The binder covered a patch of a UPF0235 family protein from Alphaproteobacteria (DFP90_10810, possibly one domain of it) where a heavily charged helix, several strands and the amino terminus came together. The binder was a nanobody, numbered here sequentially rather than by an antibody scheme. All structures and effects on binding were computed, not measured, and may be mistaken.

Target sequence: MPVKPVCDGIHLFLRVTPKASANRLRSVELDGAGQARLKIQVTAPPEGGKANAAVIKLLSKALGIGKTSLRVVSGQTDRHKMLHIAGEPAEREKLIRDLLRENHV

Starting nanobody: QVKLEESGGGLVQAGGSLRLSCAASGSTSSIWAMGWFRQAPGKEREFVADISVSLGFTYYADSVKGRFTIYRDNYKNTVYLQMNSLKPEDTAVYYCNALVYGSLGQYWGQGTQVTVSS

Structure prediction before any mutation:
Amino acid sequence: MPVKPVCDGIHLFLRVTPKASANRLRSVELDGAGQARLKIQVTAPPEGGKANAAVIKLLSKALGIGKTSLRVVSGQTDRHKMLHIAGEPAEREKLIRDLLRENHV
Amino acid sequence: QVKLEESGGGLVQAGGSLRLSCAASGSTSSIWAMGWFRQAPGKEREFVADISVSLGFTYYADSVKGRFTIYRDNYKNTVYLQMNSLKPEDTAVYYCNALVYGSLGQYWGQGTQVTVSS
């Protein structure tokens, strides 16, 4: 699954495509190592943390939580990223499930 | 891919109980969450309960907390919804949902009718 519970929130595993035609949440896919990742595309370029900021903004809006609850904790310059989402782990994982059901992709 | 088949719906008196089942078949190893939604006539489909397959996290809509229980059979790829203390307001078509890996992202069952008479 694309989520791992941690003591103060969840880790969300992503695959980020920068310089796309639109900001969009895509499907959950398994990578070559068997890690499930939520695919996200953003219009922002990869350089200077612009893609990371766009990802945080997109997920903040989509989940209905403040940007300060989200931070990139690994993959700062990599398409494979891990975010920390602060909060109660079961409640935060539930937001991801709701988001994916609403996204009808 | 994945096929979901609901069963266990029917007509029941207020205060009664029903157990819904949703059996998954096909590429069931791709399923990472399962749940129940419902839709009453003239209303939007609403969340009832769901369960994370590997994490076991359950979540309930406020309107059903303490009355409904979701649980999964680890060996049969089946999710259950035990519905107790049923109210006329619980009358709806109940749909099973599965979140899956891959581009389709999710599957829905065809639904099962639950009717609670006063």
């Amino acid at each position: 699954m694309p989520v791992k519970p941690v003591c103060d929130g969840i880790h969300l595993f992503l695959r980020v495509t920068p310089k796309a035609s639109a900001n969009r949440l895509r499907s959950v896919e398994l990578d070559g190592a068997g890690q499930a990742r939520l695919k996200i595309q953003v219009t922002a370029p990869p350089e200077g943390g612009k893609a990371n900021a766009a990802v945080i903004k997109l997920l903040s809006k989509a989940l209905g939580i403040g940007k300060t609850s989200l931070r990139v904790v690994s993959g700062q310059t990599d398409r494979h990223k891990m975010l920390h989402i602060a909060g109660e782990p079961a409640e935060r994982e539930k937001l991801i499930r709701d988001l994916l059901r609403e996204n009808h992709v | 891919q994945v096929k979901l088949e609901e069963s266990g719906g029917g007509l029941v008196q207020a205060g009664g109980s029903l157990r819904l089942s949703c059996a998954a078949s096909g590429s069931t190893s791709s399923i990472w969450a399962m749940g129940w939604f419902r839709q009453a006539p003239g209303k939007e489909r609403e969340f009832v309960a769901d369960i994370s397959v590997s994490l076991g996290f359950t979540y309930y809509a406020d309107s059903v907390k303490g009355r409904f229980t979701i649980y999964r059979d680890n060996y049969k790829n089946t999710v259950y919804l035990q519905m107790n203390s049923l109210k006329p307001e619980d009358t709806a078509v109940y749909y099973c949902n599965a979140l899956v890996y891959g581009s389709l992202g999710q599957y829905w069952g065809q639904g099962t009718q639950v009717t609670v008479s006063s």

Initially, the binder's CDR2 reached the target's helix, with its Asp50 forming salt bridges to Arg97 and Arg101. CDR1 lay by the target's Met1, and CDR3 extended to the strand carrying Val28. Each round altered the running best. Throughout, the changed residues belong to the binder and those they touch belong to the target.

Round 1 combined W32Y and L99G. Trp32 in CDR1 had rested against Met1, Pro2, Arg97 and Leu100, and Leu99 in CDR3 against Arg97 and Arg101. The modelled interface deteriorated. Tyr32 traded Pro2 for Val28 and hydrogen-bonded to the Val105 backbone, but Gly99 only grazed Arg97. Removing the leucine probably left the arginines less well covered.

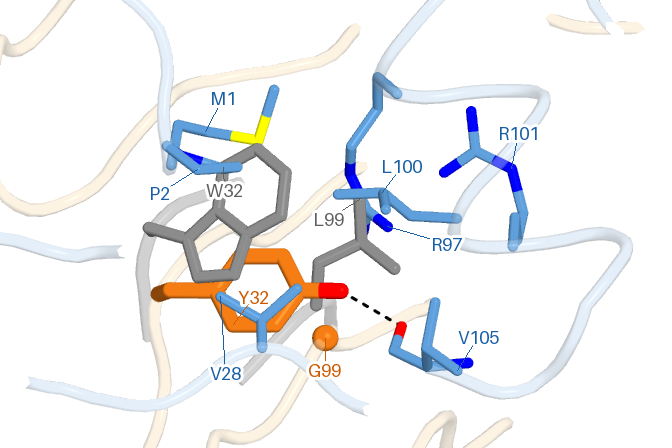
W32Y and L99G near the target's Met1, Arg97 and Arg101, with old side chains gray, new ones orange and target residues blue. Throughout, dashed lines are the polar contacts of just the one model drawn; a bond that most other predictions lack is treated as absent in the text.

Round 2 paired W32Y with Q106D, replacing a CDR3 glutamine that lay against the target's Arg101 and hydrogen-bonded to its backbone. The variant came out far behind in the prediction. It could not be placed reliably on the target, so no contacts explained the loss.

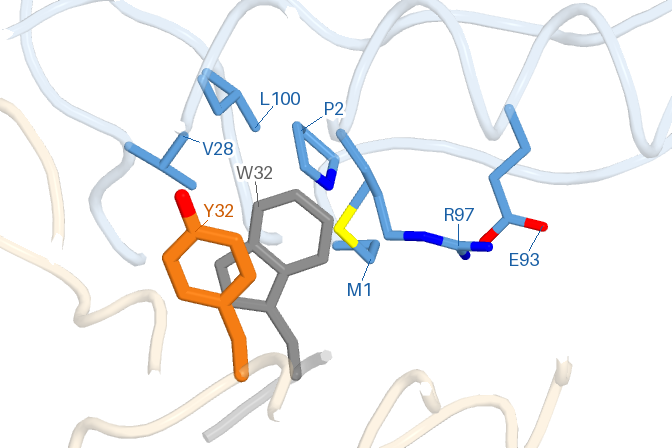
W32Y beside the target's Met1, Pro2, Arg97 and Leu100.

In round 3, F57L and Y59L replaced two CDR2 aromatics. Phe57 had covered Pro5, Pro89, Ala90 and Glu93, while Tyr59 leaned on Lys94. The pair was expected to reduce affinity sharply. No dependable pose emerged; perhaps leucines could not supply the broad faces that rings offer to prolines and lysine chains.

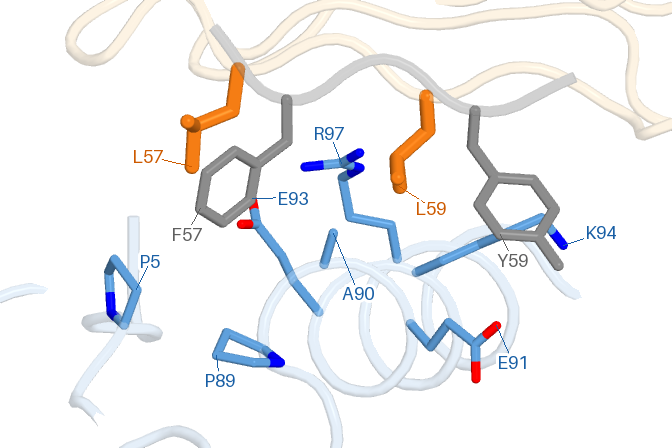
F57L and Y59L with the target's Pro5, Pro89, Glu93 and Lys94.

Round 4 brought W32Y and F57L together, altering the rings at the target's Met1 and Pro5. The modelled interface deteriorated badly. Tyr32 reached only Met1 and Val28, Leu57 made no lasting contact, and the binder's Asp50 left Lys94. Shrinking both rings may have let the binder shift.

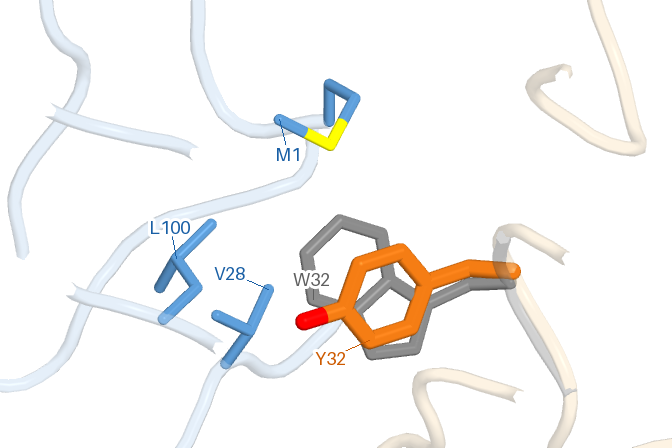
W32Y near the target's Met1, Val28 and Leu100, with the old binder laid onto the new pose.

Round 5 tested S52F and Y101W. Ser52 in CDR2 had brushed Met1, Glu93 and Arg97. Tyr101 in CDR3 had nestled among Met1, Val28, Leu30 and Ala36, hydrogen-bonding to the Met1 backbone. These changes were expected to hurt considerably. The binder's placement became uncertain, possibly because one or both larger side chains lacked room.

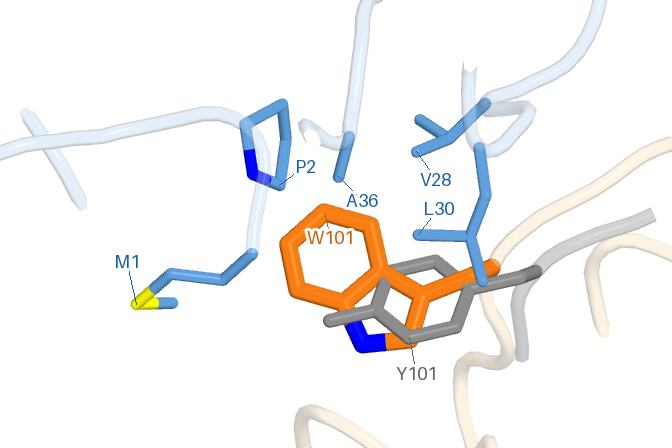
Y101W among the target's Met1, Val28, Leu30 and Ala36, with the variant laid onto the earlier design's pose.

In round 6, S52G removed that lightly touching serine, and L55F replaced a CDR2 leucine lying against Met1, Pro5 and Glu93. The modelled interface improved, and both changes were carried forward. Phe55 spread across Met1, Lys4 and Pro5, Gly52 skimmed the helix, and the binder's Leu99 gained Leu100. The ring plausibly suited the proline and the lysine's hydrocarbon chain, though the glycine may also have contributed.

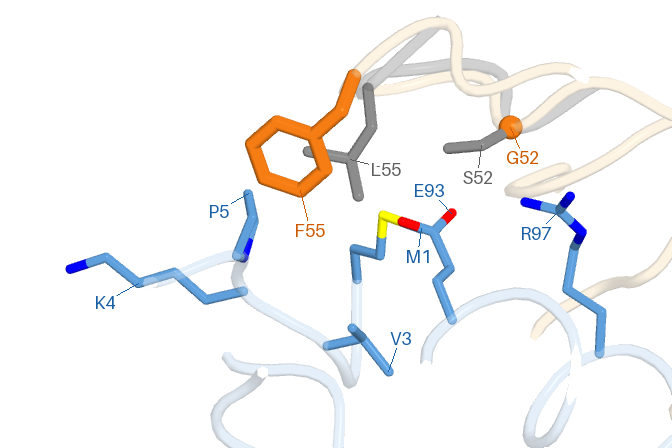
L55F and S52G with the target's Met1, Lys4, Pro5 and Arg97.

Round 7 made three CDR2 changes, I51G, S54Y and Y59F. Ile51 had grazed Arg97, Ser54 had touched Met1, and Tyr59 had met Lys94. The design came out behind in the prediction. Phe59 added Ala90, but neither Gly51 nor Tyr54 held a contact, and the binder's Asp50 lost packing against Lys94 and Arg101. Removing the isoleucine may have weakened support for the loop.

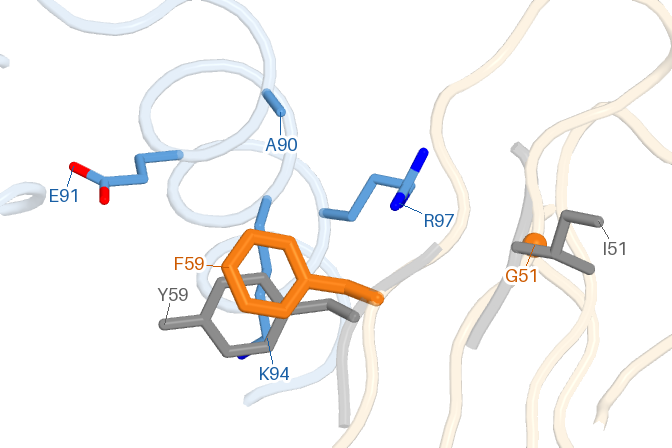
Y59F and I51G near the target's Ala90, Lys94 and Arg97.

Round 8 joined S54D, F57L and Q106D, at positions that had contacted Met1, the Pro5 and Pro89 patch, and the Arg101 backbone, respectively. Together they were expected to reduce affinity. Asp54 gained a hydrogen bond to the Met1 backbone, but Leu57 lost Ala90, and Asp106 touched Arg101 without the former hydrogen bond. The losses apparently outweighed the gain.

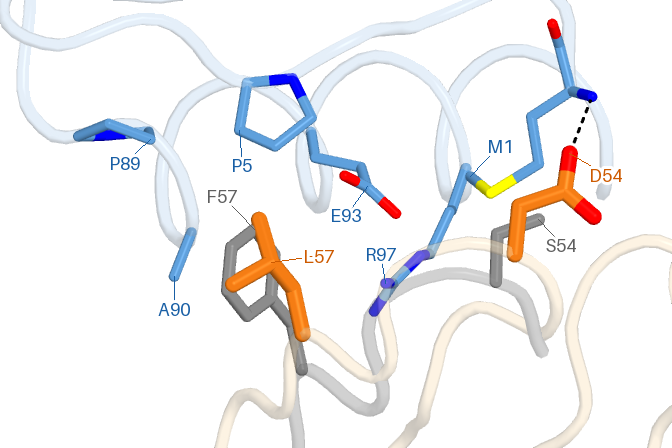
F57L and S54D with the target's Met1, Pro5, Pro89 and Glu93.

G35H and G52R followed in round 9. Gly35 in CDR1 had just reached Arg101, and Gly52 had skimmed Glu93 and Arg97. The prediction put this variant far behind. It had no reliable pose; crowding was a possible cause, as was placing a new positive charge near the target's Arg97.

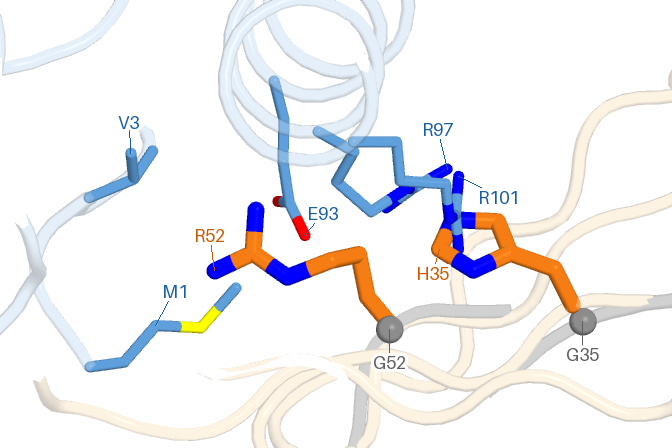
G52R and G35H near the target's Glu93, Arg97 and Arg101, with the variant laid onto the earlier design's pose.

Round 10 combined F55L with N97Y. Phe55 had covered Met1, Lys4 and Pro5, and the binder's Asn97 in CDR3 had hydrogen-bonded to the target's Arg101. A large reduction in affinity was expected, and no trustworthy pose was found. Since leucine had served at position 55 originally, the bulky tyrosine was the likelier cause.

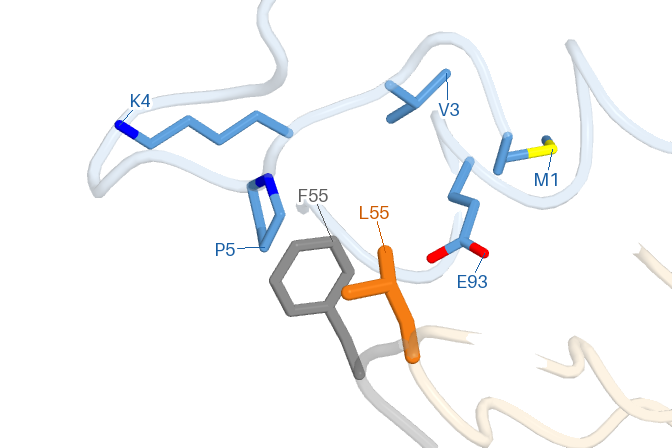
F55L beside the target's Met1, Lys4 and Pro5.

In round 11, F57S and L99G replaced the ring on the proline patch and the leucine against Arg97, Leu100 and Arg101. The modelled interface deteriorated greatly. Ser57 hydrogen-bonded to Glu93 and Arg97, while Gly99 lost steady contact. New polar bonds seemingly could not repay the loss of so much nonpolar surface.

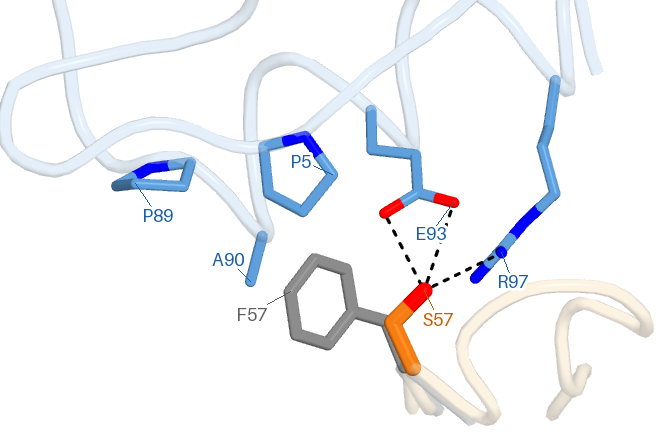
F57S with the target's Pro5, Pro89, Glu93 and Arg97.

Round 12 tried Y59F and S103L. Tyr59 had leaned on Lys94, and the backbone of Ser103 in CDR3 had hydrogen-bonded to Glu29. The design came out about level in the prediction and was not kept. Phe59 retained Lys94, suggesting that the hydroxyl mattered little, while Leu103 only brushed Ser27 and Glu29.

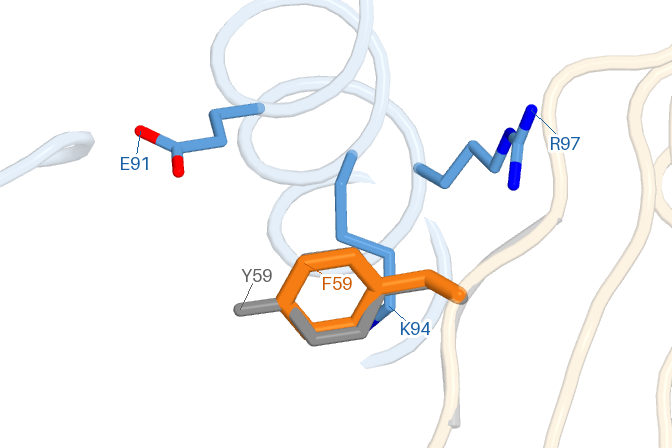
Y59F beside the target's Glu91, Lys94 and Arg97.

Round 13 introduced F57W at the proline patch and Y101Q where the tyrosine met Met1, Val28, Leu30 and Ala36. The combination was expected to hurt severely. The pose was unresolved, but glutamine seemed a poor match for those nonpolar residues, and tryptophan may have been too large.

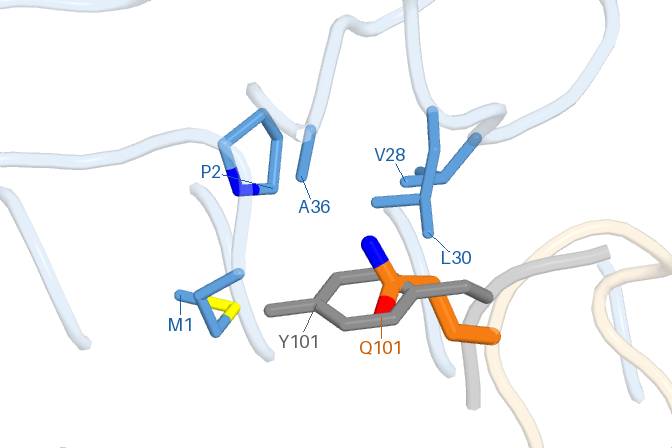
Y101Q among the target's Met1, Val28, Leu30 and Ala36.

Round 14 paired S54D with S103K, replacing the serines that touched Met1 and bonded through the backbone to Glu29. The pair was expected to enhance affinity and entered the running best. Asp54 again hydrogen-bonded to the Met1 backbone, a plausible partner for a carboxylate given the positive amino terminus. Lys103 only grazed Ser27 and Glu29, so any benefit from it was not evident in the contacts.

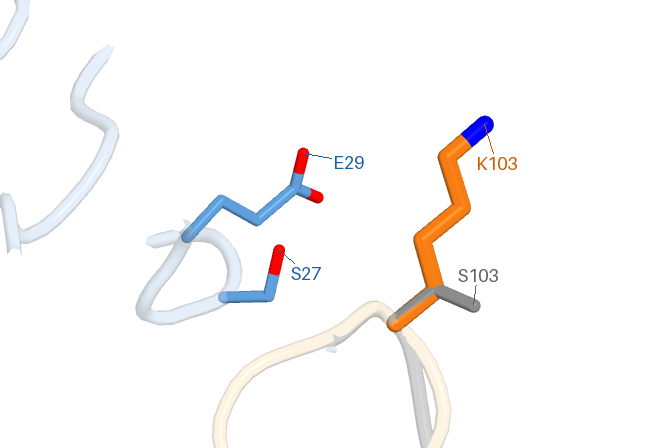
S103K near the target's Ser27 and Glu29.

Round 15 comprised D54S, F57W and G102A. Asp54 had bonded to Met1, Phe57 had covered the prolines, and Gly102 in CDR3 had made a backbone-to-backbone hydrogen bond with Val28. The variant fell far behind in the prediction, with no settled pose. Tryptophan may again have fitted poorly, or alanine may have disturbed the backbone pairing.

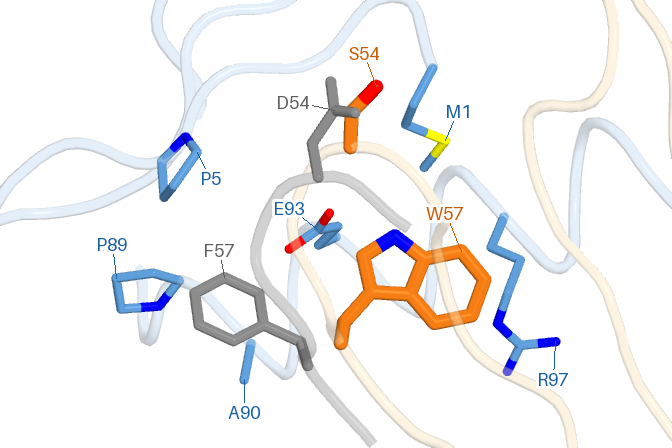
F57W and D54S with the target's Met1, Pro5, Pro89 and Glu93.

In round 16, F57L and Y101R altered the rings facing the prolines and the cluster around Val28. The modelled interface deteriorated. Leu57 kept all of the phenylalanine's partners, whereas the binder's new Arg101 touched only Leu30 and lost the bond to Met1. This pointed to the tyrosine as the costlier loss.

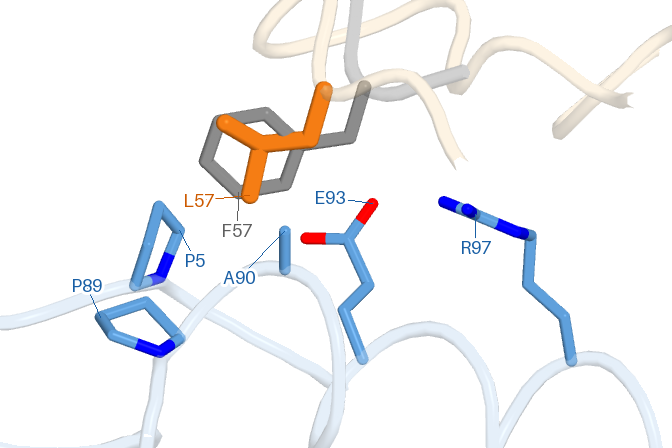
F57L with the target's Pro5, Pro89, Ala90 and Glu93.

Round 17 combined W32Y, Y59W and N97D. Trp32 had contacted Met1, Pro2, Arg97 and Leu100, Tyr59 had met Lys94, and Asn97 had hydrogen-bonded to Arg101. The design came out ahead in the prediction, and all three changes were kept. Asp97 formed a salt bridge with the target's Arg101, Trp59 spanned Glu91 and Lys94, and Tyr32 lay against Met1, Val28 and Leu100. The binder's Leu104 also gained Arg26 and Ser27, although some packing on Met1 was lost. The charge pairing and wider ring probably helped, but no change was tested alone.

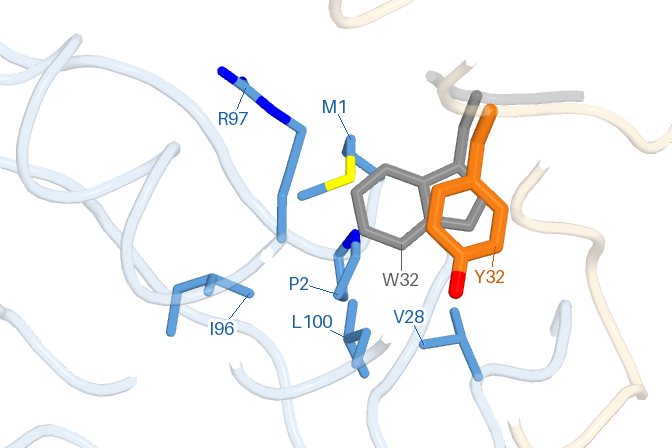
W32Y with the target's Met1, Val28, Arg97 and Leu100.

This design, carrying W32Y, S52G, S54D, L55F, Y59W, N97D and S103K, was the best overall. It came out far ahead of the start in the prediction, with a confidently modelled interface.

Final nanobody: QVKLEESGGGLVQAGGSLRLSCAASGSTSSIYAMGWFRQAPGKEREFVADIGVDFGFTWYADSVKGRFTIYRDNYKNTVYLQMNSLKPEDTAVYYCDALVYGKLGQYWGQGTQVTVSS

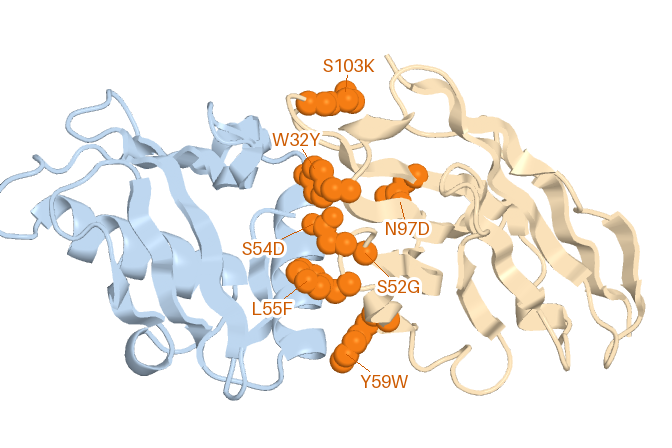
The final complex, with the target pale blue, the binder pale orange and side chains that differ from the start as orange spheres.

The predictions favored a binder that met the target's Arg97 and Arg101 with short acidic side chains at positions 50 and 97, with Leu99 alongside. They favored aromatic rings along CDR2: Phe55 on Lys4 and Pro5, Phe57 on Pro5 and Pro89, and Trp59 on Glu91 and Lys94. The target's Met1 backbone took hydrogen bonds from the binder's Asp54 and Tyr101, the latter also covering Val28, Leu30 and Ala36, while Gly102 paired with the Val28 backbone. Position 32 accommodated either tryptophan or tyrosine, depending on the accompanying changes.

The predictions disfavored designs that replaced the binder's Phe57, Tyr101 or Gln106, cut Leu99 to glycine, or put bulk at positions 52 or 97. Because changes always came in groups, these preferences remained inferences, firmest where several rounds agreed.